Student: The target is a TIGR01244 family phosphatase from Hyphomicrobiales, or possibly one domain of it: MDLKPLDDRVSVSGQVAPGEIGEIARRGFTTLICNRPDGEAPGQPRFEEIAEQAREAGMEAVFLPVTGATLGPAAARQFADAIGRSDGPVLAYCRTGTRSTALWTLSRLMEGDPKDRLRESTARAGYDMSGLLDNA

The starting design is an 80-residue minibinder: NMIIERRAEEMKVLFASTQKAFANGSLTSKQKAEILDKMIKKFQAAFKYAEKNGGSKSILDQLRAMIVYSEIFAIVFKND

Predicted structure:
């Protein structure tokens, strides 16, 4: 399990397995955000299965699926709203963490965060958001 | 400026036709990546020209939005 912090509240990852949920909860995460639509790959856990495991471990699970075509300001606002409602640290995931990182980056840009800070945070996490940050 | 407005309209047509071509499913991943890179460069050139030559806020906002959405699509396509 390879979790990448973006800031004090938000971390991202690739696909989460149902068996990993207990450890995610033990690490102190209180909200899990799924940014991956169901049915993208064979053997992909359905969000419903992940959500059931999250509830059993005392976490809230939020379904906010995006593709490259649907990732935009509306989804970024919903993403930020879910983080704001969370009682503690948030883990957001998709297939590789890229979409979750793009949502976070766009949401922080919309809140007026400095681009240089966002560039540093995403690069440290291993995600290249320069195309978005250079042009926003 | 008629040049600015014409280029902005050409970019809108390019954006729409590119989305249609990607939806039809006949392109390889390499072809899609190449098309995205070329399209983004054209949008950037149109934006730079409009910015330098007094393009309206409305036209600049439209061009910027096309660049931003295209960059997001490219990030997801190339890395996910």
């Amino acid at each position: 399990m390879d979790l990448k912090p973006l800031d004090d509240r938000v971390s991202v990852s690739g696909q989460v397995a149902p068996g990993e949920i207990g450890e995610i909860a033990r690490r102190g995460f209180t909200t899990l955000i799924c940014n991956r639509p169901d049915g993208e790959a064979p053997g992909q856990p359905r969000f419903e299965e992940i959500a059931e495991q999250a509830r059993e471990a005392g976490m809230e699970a939020v379904f906010l699926p995006v593709t490259g075509a649907t990732l935009g300001p509306a989804a970024a606002r919903q993403f930020a709203d879910a983080i704001g409602r969370s009682d503690g640290p948030v883990l957001a995931y998709c297939r590789t963490g890229t979409r979750s990182t793009a949502l976070w980056t766009l949401s922080r840009l919309m809140e007026g965060d400095p681009k240089d800070r966002l560039r540093e945070s995403t690069a440290r996490a291993g995600y290249d958001m320069s195309g978005l940050l250079d042009n926003a | 400026n008629m040049i600015i407005e014409r280029r902005a309209e050409e970019m809108k047509v390019l954006f729409a036709s590119t989305q249609k071509a990607f939806a039809n499913g006949s392109l390889t991943s390499k072809q899609k990546a190449e098309i995205l890179d070329k399209m983004i460069k054209k949008f950037q050139a149109a934006f730079k020209y409009a910015e330098k030559n007094g393009g309206s806020k409305s036209i600049l906002d439209q061009l910027r939005a096309m660049i931003v959405y295209s960059e997001i699509f490219a990030i997801v396509f190339k890395n996910d």

How does it sit on the target?

Tutor: Mostly along its third helix. Binder I67, V68 and E71 lie against the target's G131, N135 and A136. Binder Y69 meets target P73, while I72 and I75 cover the target's hydrophobic L71, M129 and L132. Binder F73 and V76 rest on the target loop around G68, and N79 and D80 reach the target's R95 to R99 stretch. From helix 2, binder Q44 hydrogen-bonds to target N135. All structures and binding effects here are computed, not measured.

Student: First is A23F, at a helix 1 alanine with no lasting target contact. Would you keep the variant or drop it?

Tutor: Keep it; predicted binding improves, making this the best design so far. F23 makes no stable contact either, so the contacts don't explain the gain.

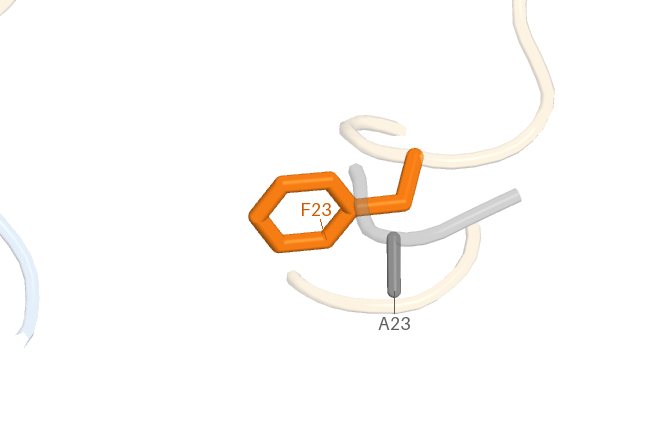
A23F, with the old side chain gray and the new one orange; target residues, blue in close-ups, are too distant to appear. Throughout, dashed lines are the polar contacts of just the one model drawn; a bond that most other predictions lack is treated as absent in the text.

Student: Its neighbour F22 also lacks a regular partner on the target. Is F22L worth pursuing?

Tutor: No, it is predicted to bind worse, so F22 stays. Leucine finds no partner either, and the interface offers no clear reason.

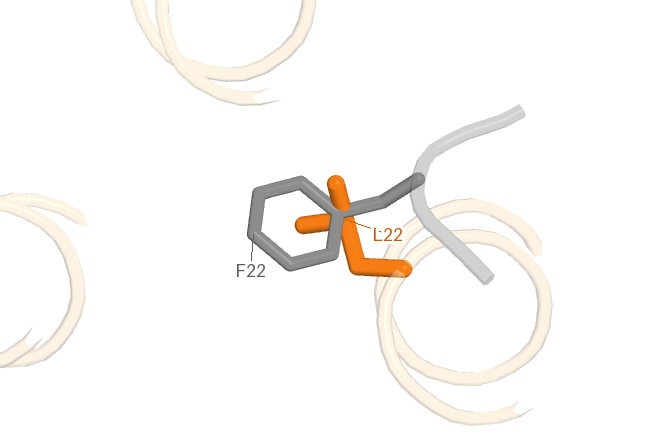
F22L, with no target residue near enough to draw.

Student: In helix 3, I72 rests against target L71 and L132. True or false: I72A would cost some binding.

Tutor: False; it gains predicted binding and is carried forward. A72 only grazes target L71, L106 and L132. However, binder F23 now reaches target A69, and binder Y69 meets target G72 and L106, though E71 loses its packing against target N135. A smaller side chain may let the helix settle more snugly.

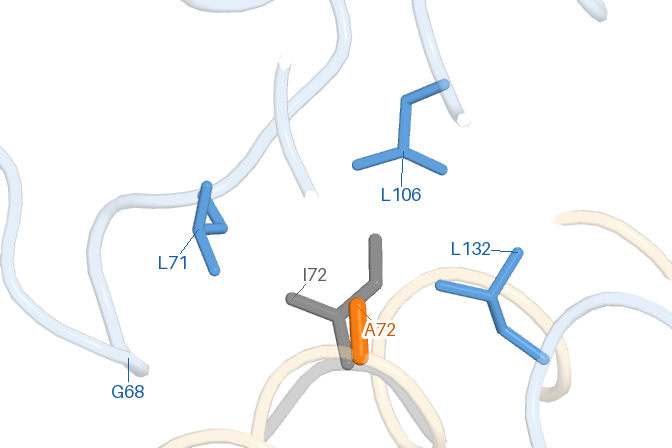
I72A beside target G68, L71, L106 and L132.

Student: Binder F73 lies on target G68 and A69. How would you describe the impact of F73Q?

Tutor: Positive, by prediction, so it joins the design. Q73 hydrogen-bonds to the backbone of both residues. Binder F77 now packs against them too, and R64 reaches target A136, while I75, V76 and D80 give up some contact. The loop's exposed backbone probably suits an amide, which offers hydrogen bonds that a phenyl ring cannot.

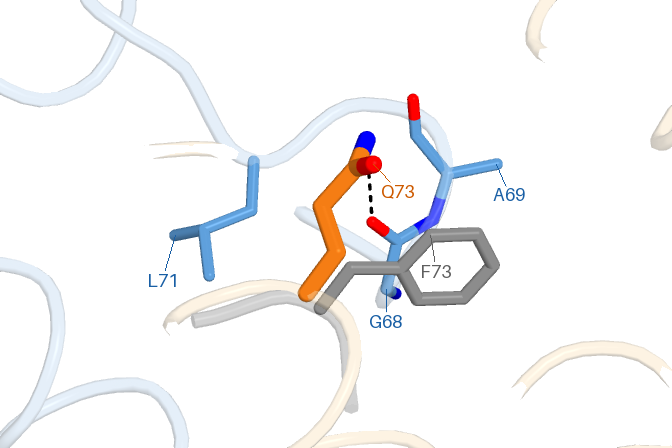
F73Q with target G68, A69 and L71.

Student: At the end of helix 3, N79 now just brushes target R95, T96 and T98. What's the verdict on N79Y?

Tutor: Neutral. Computed binding is about the same, and N79 stays. Tyrosine only skims target T96 and T98, although binder D80 gains contact with both. The ring seems to find no pocket.

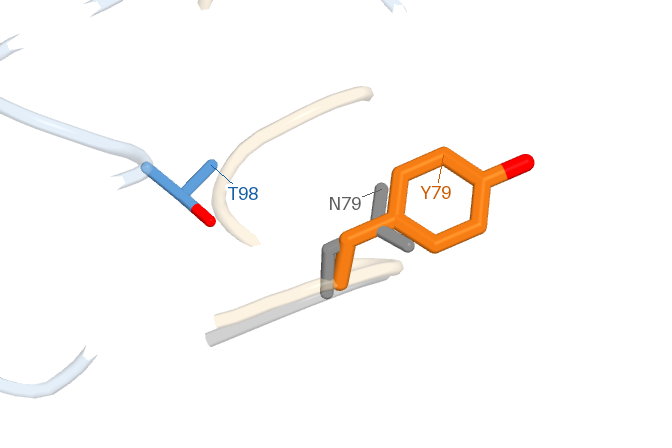
N79Y near target T98.

Student: Earlier in that helix, R64 leans on target A136. Relative to the best design so far, is R64K tighter or looser?

Tutor: Neither; expected affinity roughly matches, so R64 remains. Lysine keeps the same contact, plausibly because it too is long and positively charged.

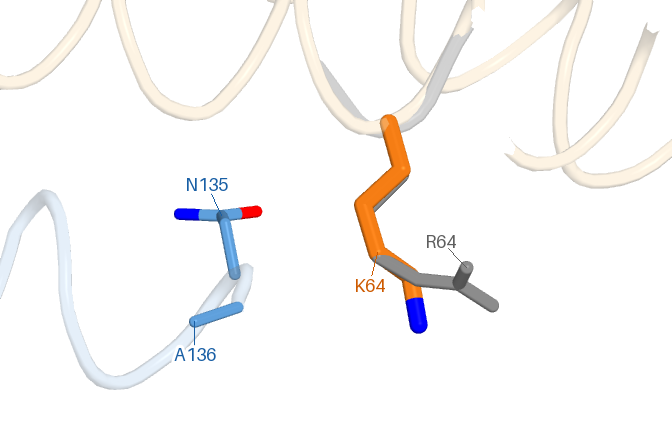
R64K beside target N135 and A136.

Student: Binder A72 now sits against target L106. Keep A72D or drop it?

Tutor: Drop it; predicted binding suffers badly, and the binder can't be placed reliably. Aspartate would probably bury a charge among the target's leucines, shedding water with nothing to compensate.

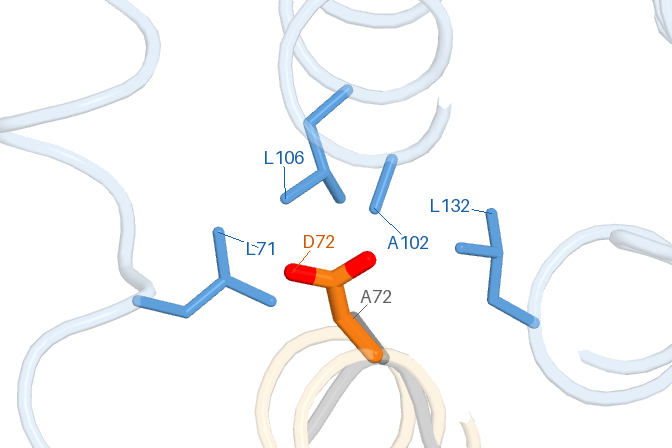
A72D laid onto the earlier design's pose, with target L71, A102, L106 and L132.

Student: One turn along, V76 fits against target G68 and R99. Is V76D worth pursuing?

Tutor: No, modelled binding is far worse, so valine stays. There is no trustworthy pose to read contacts from. A salt bridge to target R99 might look tempting, but the spot is probably too enclosed for a charge.

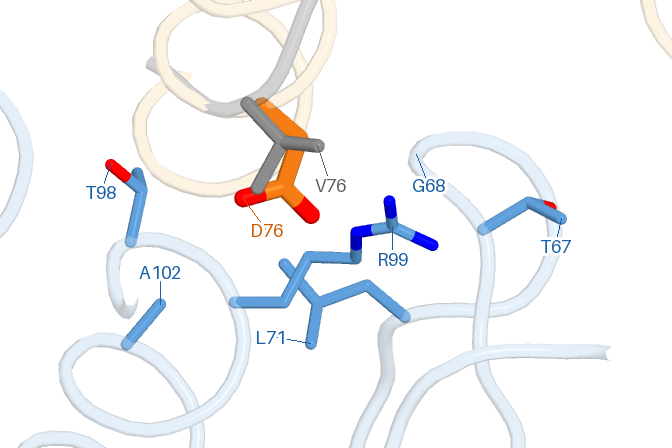
V76D laid onto the earlier design's pose, near target G68, L71, T98 and R99.

Student: The binder's terminal D80 forms salt bridges with target R95 and R99, plus a backbone hydrogen bond to R95. True or false: D80N would cost binding.

Tutor: False; predicted binding is retained, though with no gain D80 stays. N80 keeps only a faint contact with R95, but binder N79 now hydrogen-bonds to target R95 and T96 and lies against T98. That may offset the lost salt bridges.

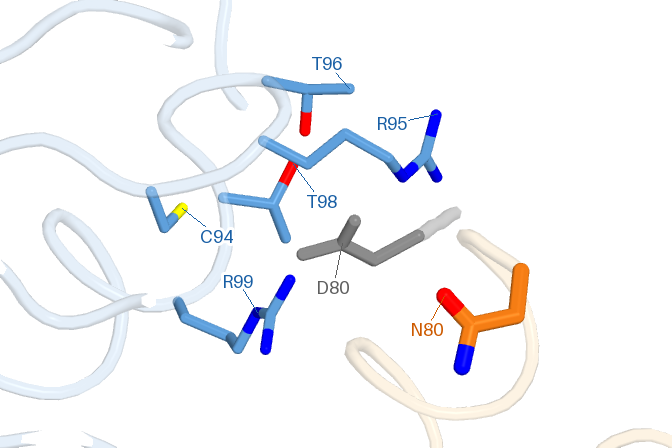
D80N with target C94, R95, T96, T98 and R99.

Student: Back to binder R64, resting on target A136. What impact does R64L have?

Tutor: Negative, the prediction says, so arginine is kept. Leucine leaves A136 and merely brushes target N135, although binder I75 gains target G131. Since lysine is tolerated, reach or positive charge seems to matter here.

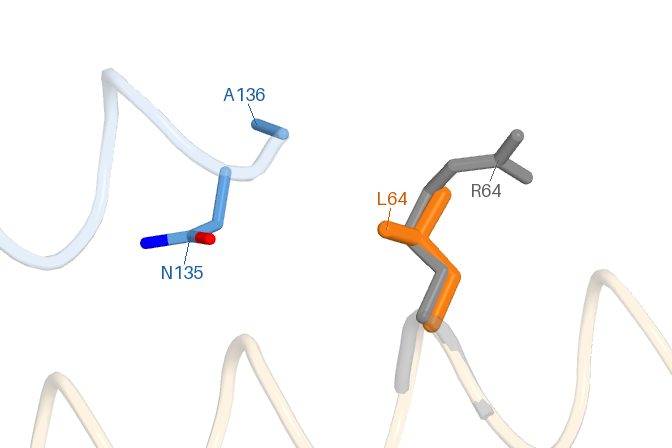
R64L next to target N135 and A136.

Student: In mid-helix 3, E71 lies over target G131 and L132 and hydrogen-bonds to N135. What's the verdict on E71K?

Tutor: Unfavourable, with weaker computed binding; E71 stays. Lysine keeps the packing and bonds to the backbone of target D134 and N135. But binder Q44 and I67 lose target N135, and R64 loses target A136. Disturbing that cluster probably costs more than the new bonds return.

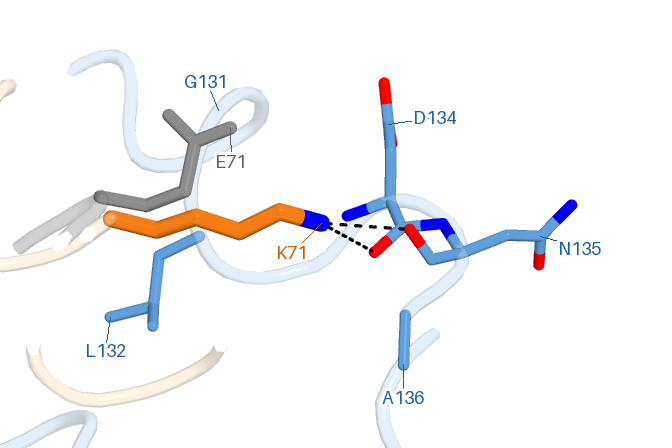
E71K with target G131, L132, D134, N135 and A136.

Student: Take binder V76 again, against target G68 and R99. Is the V76K variant tighter or looser?

Tutor: Much looser, as modelled, and it is discarded. No dependable pose emerges. With both charges faring badly, the likely problem is fitting a charged group into this space at all.

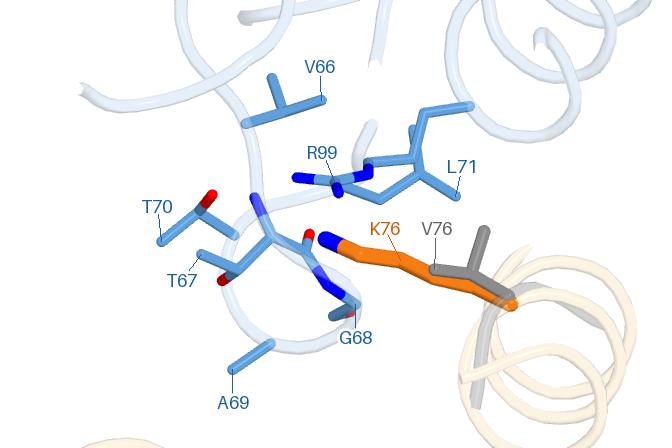
V76K laid onto the earlier design's pose, with target V66 through L71 and R99.

Student: On helix 3, Y69 covers target G72, P73 and L106. Would you keep Y69F or drop it?

Tutor: Either way; predicted binding hardly shifts, and the design retains Y69. Phenylalanine touches the same residues, suggesting that the ring matters more than the hydroxyl.

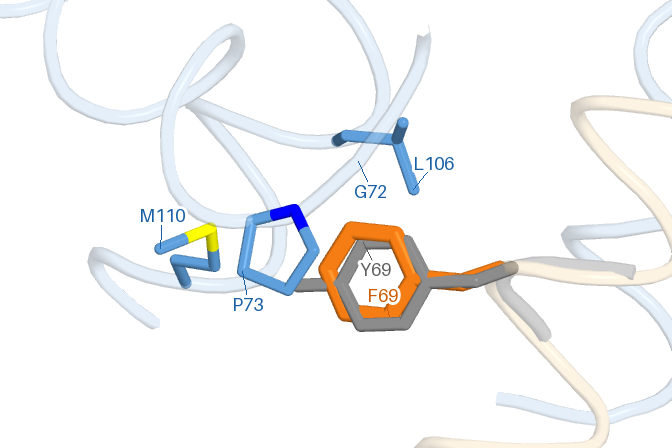
Y69F beside target G72, P73, L106 and M110.

Student: In helix 1, F22 now grazes target A69. Is F22L worth pursuing in this background?

Tutor: Yes, it is predicted to bind better and becomes the best design so far. L22 settles against target A69, and binder D80 gains packing on target T98. The same mutation is unfavourable before I72A/F73Q, so those changes may bring this position close enough for leucine's shape to help.

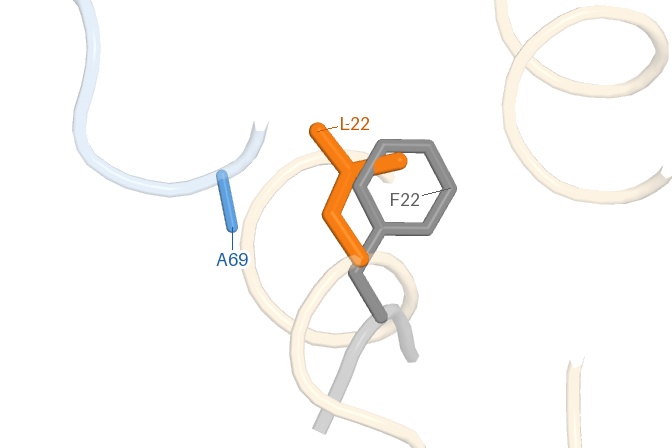
F22L next to target A69.

Student: Binder Q73 hydrogen-bonds to the backbone of target G68, A69 and L71. True or false: Q73N would cost binding.

Tutor: False; computed binding holds about level, and Q73 remains. Asparagine still bonds to target G68 and L71, though not A69, and binder A72 loses target L132. The shorter amide apparently satisfies enough of the loop.

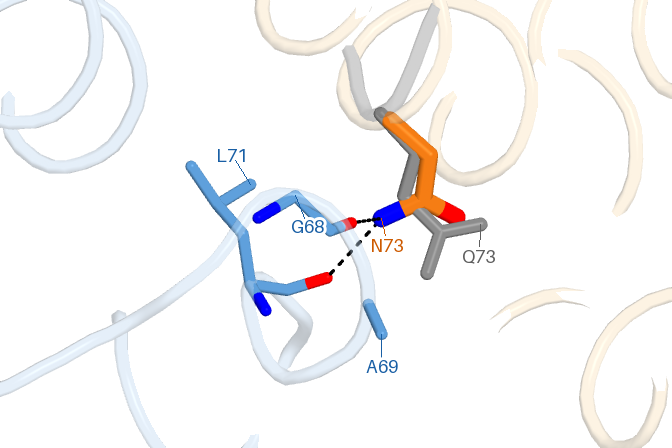
Q73N with target G68, A69 and L71.

Student: How would you describe the impact of V76H, replacing the valine that meets target G68 and R99?

Tutor: Strongly negative in the prediction, so V76 stays. Histidine touches the same residues, but binder A72, Q73 and F77 lose packing on target L132, G68 and A69, respectively. Its bulk may push the helix away. Together with aspartate and lysine, it points to a site that needs something compact and nonpolar.

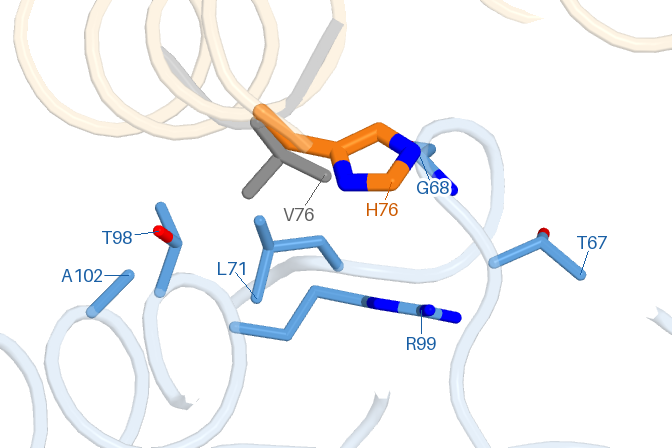
V76H among target T67, G68, L71, T98, R99 and A102.

Student: Next door, binder I75 sits on target M129 and L132. What's the verdict on I75V?

Tutor: Neutral. Expected binding is essentially unchanged, and I75 is retained. Valine keeps M129 but loses L132, a contact that seems dispensable from this position.

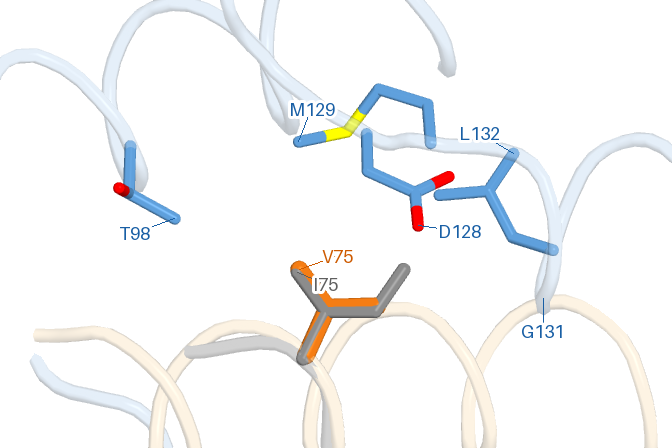
I75V with target T98, D128, M129, G131 and L132.

Student: A8, in helix 1, has no persistent target contact. Is A8F tighter or looser than the best design so far?

Tutor: Neither; modelled affinity is similar, so A8 stays. Phenylalanine doesn't engage the target either, presumably being too far away.

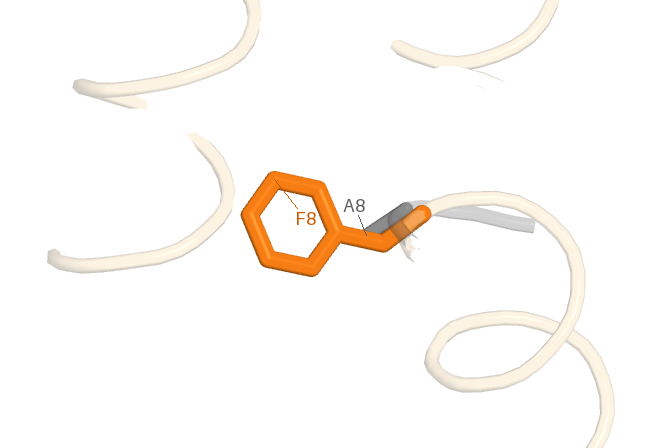
A8F, with no target residue close enough to show.

Student: Which design comes out best overall?

Tutor: The one carrying F22L/A23F/I72A/F73Q, which has a confidently modelled interface and is predicted to bind far better than the start: NMIIERRAEEMKVLFASTQKALFNGSLTSKQKAEILDKMIKKFQAAFKYAEKNGGSKSILDQLRAMIVYSEAQAIVFKND

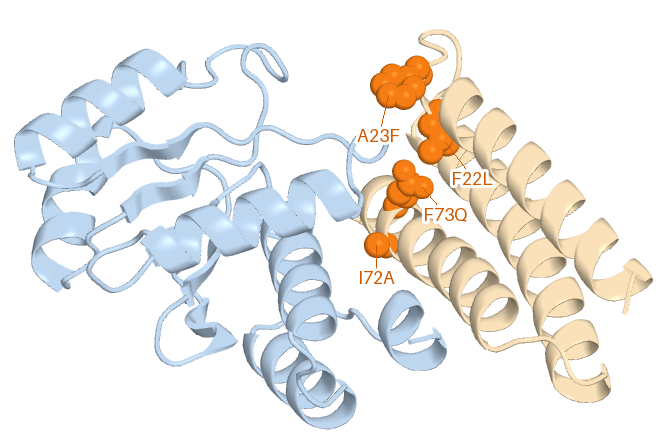
The whole final complex, with the target pale blue, the binder pale orange and side chains that differ from the start as orange spheres.

Student: So what does this target want from a binder?

Tutor: The predictions favour a closely seated helix with compact, nonpolar residues at its centre: alanine at binder position 72 against target L106 and L132, and valine at 76 against target G68 and R99. Around them, tyrosine or phenylalanine serves at 69, and isoleucine or valine at 75.

For the target's G68 to L71 loop, they favour an amide at binder 73 to bond with the backbone, surrounded by binder L22, F23 and F77. Leucine at 22 helps only in the background where it reaches the loop. Near target N135 and A136, they favour binder Q44 and E71 for hydrogen bonds and a long, basic residue at 64, with I67 and V68 packed alongside. Binder positions 79 and 80 are more forgiving.

They argue against aspartate at 72, charged or bulky polar residues at 76, lysine at 71 and leucine at 64, with the largest predicted losses at 72 and 76.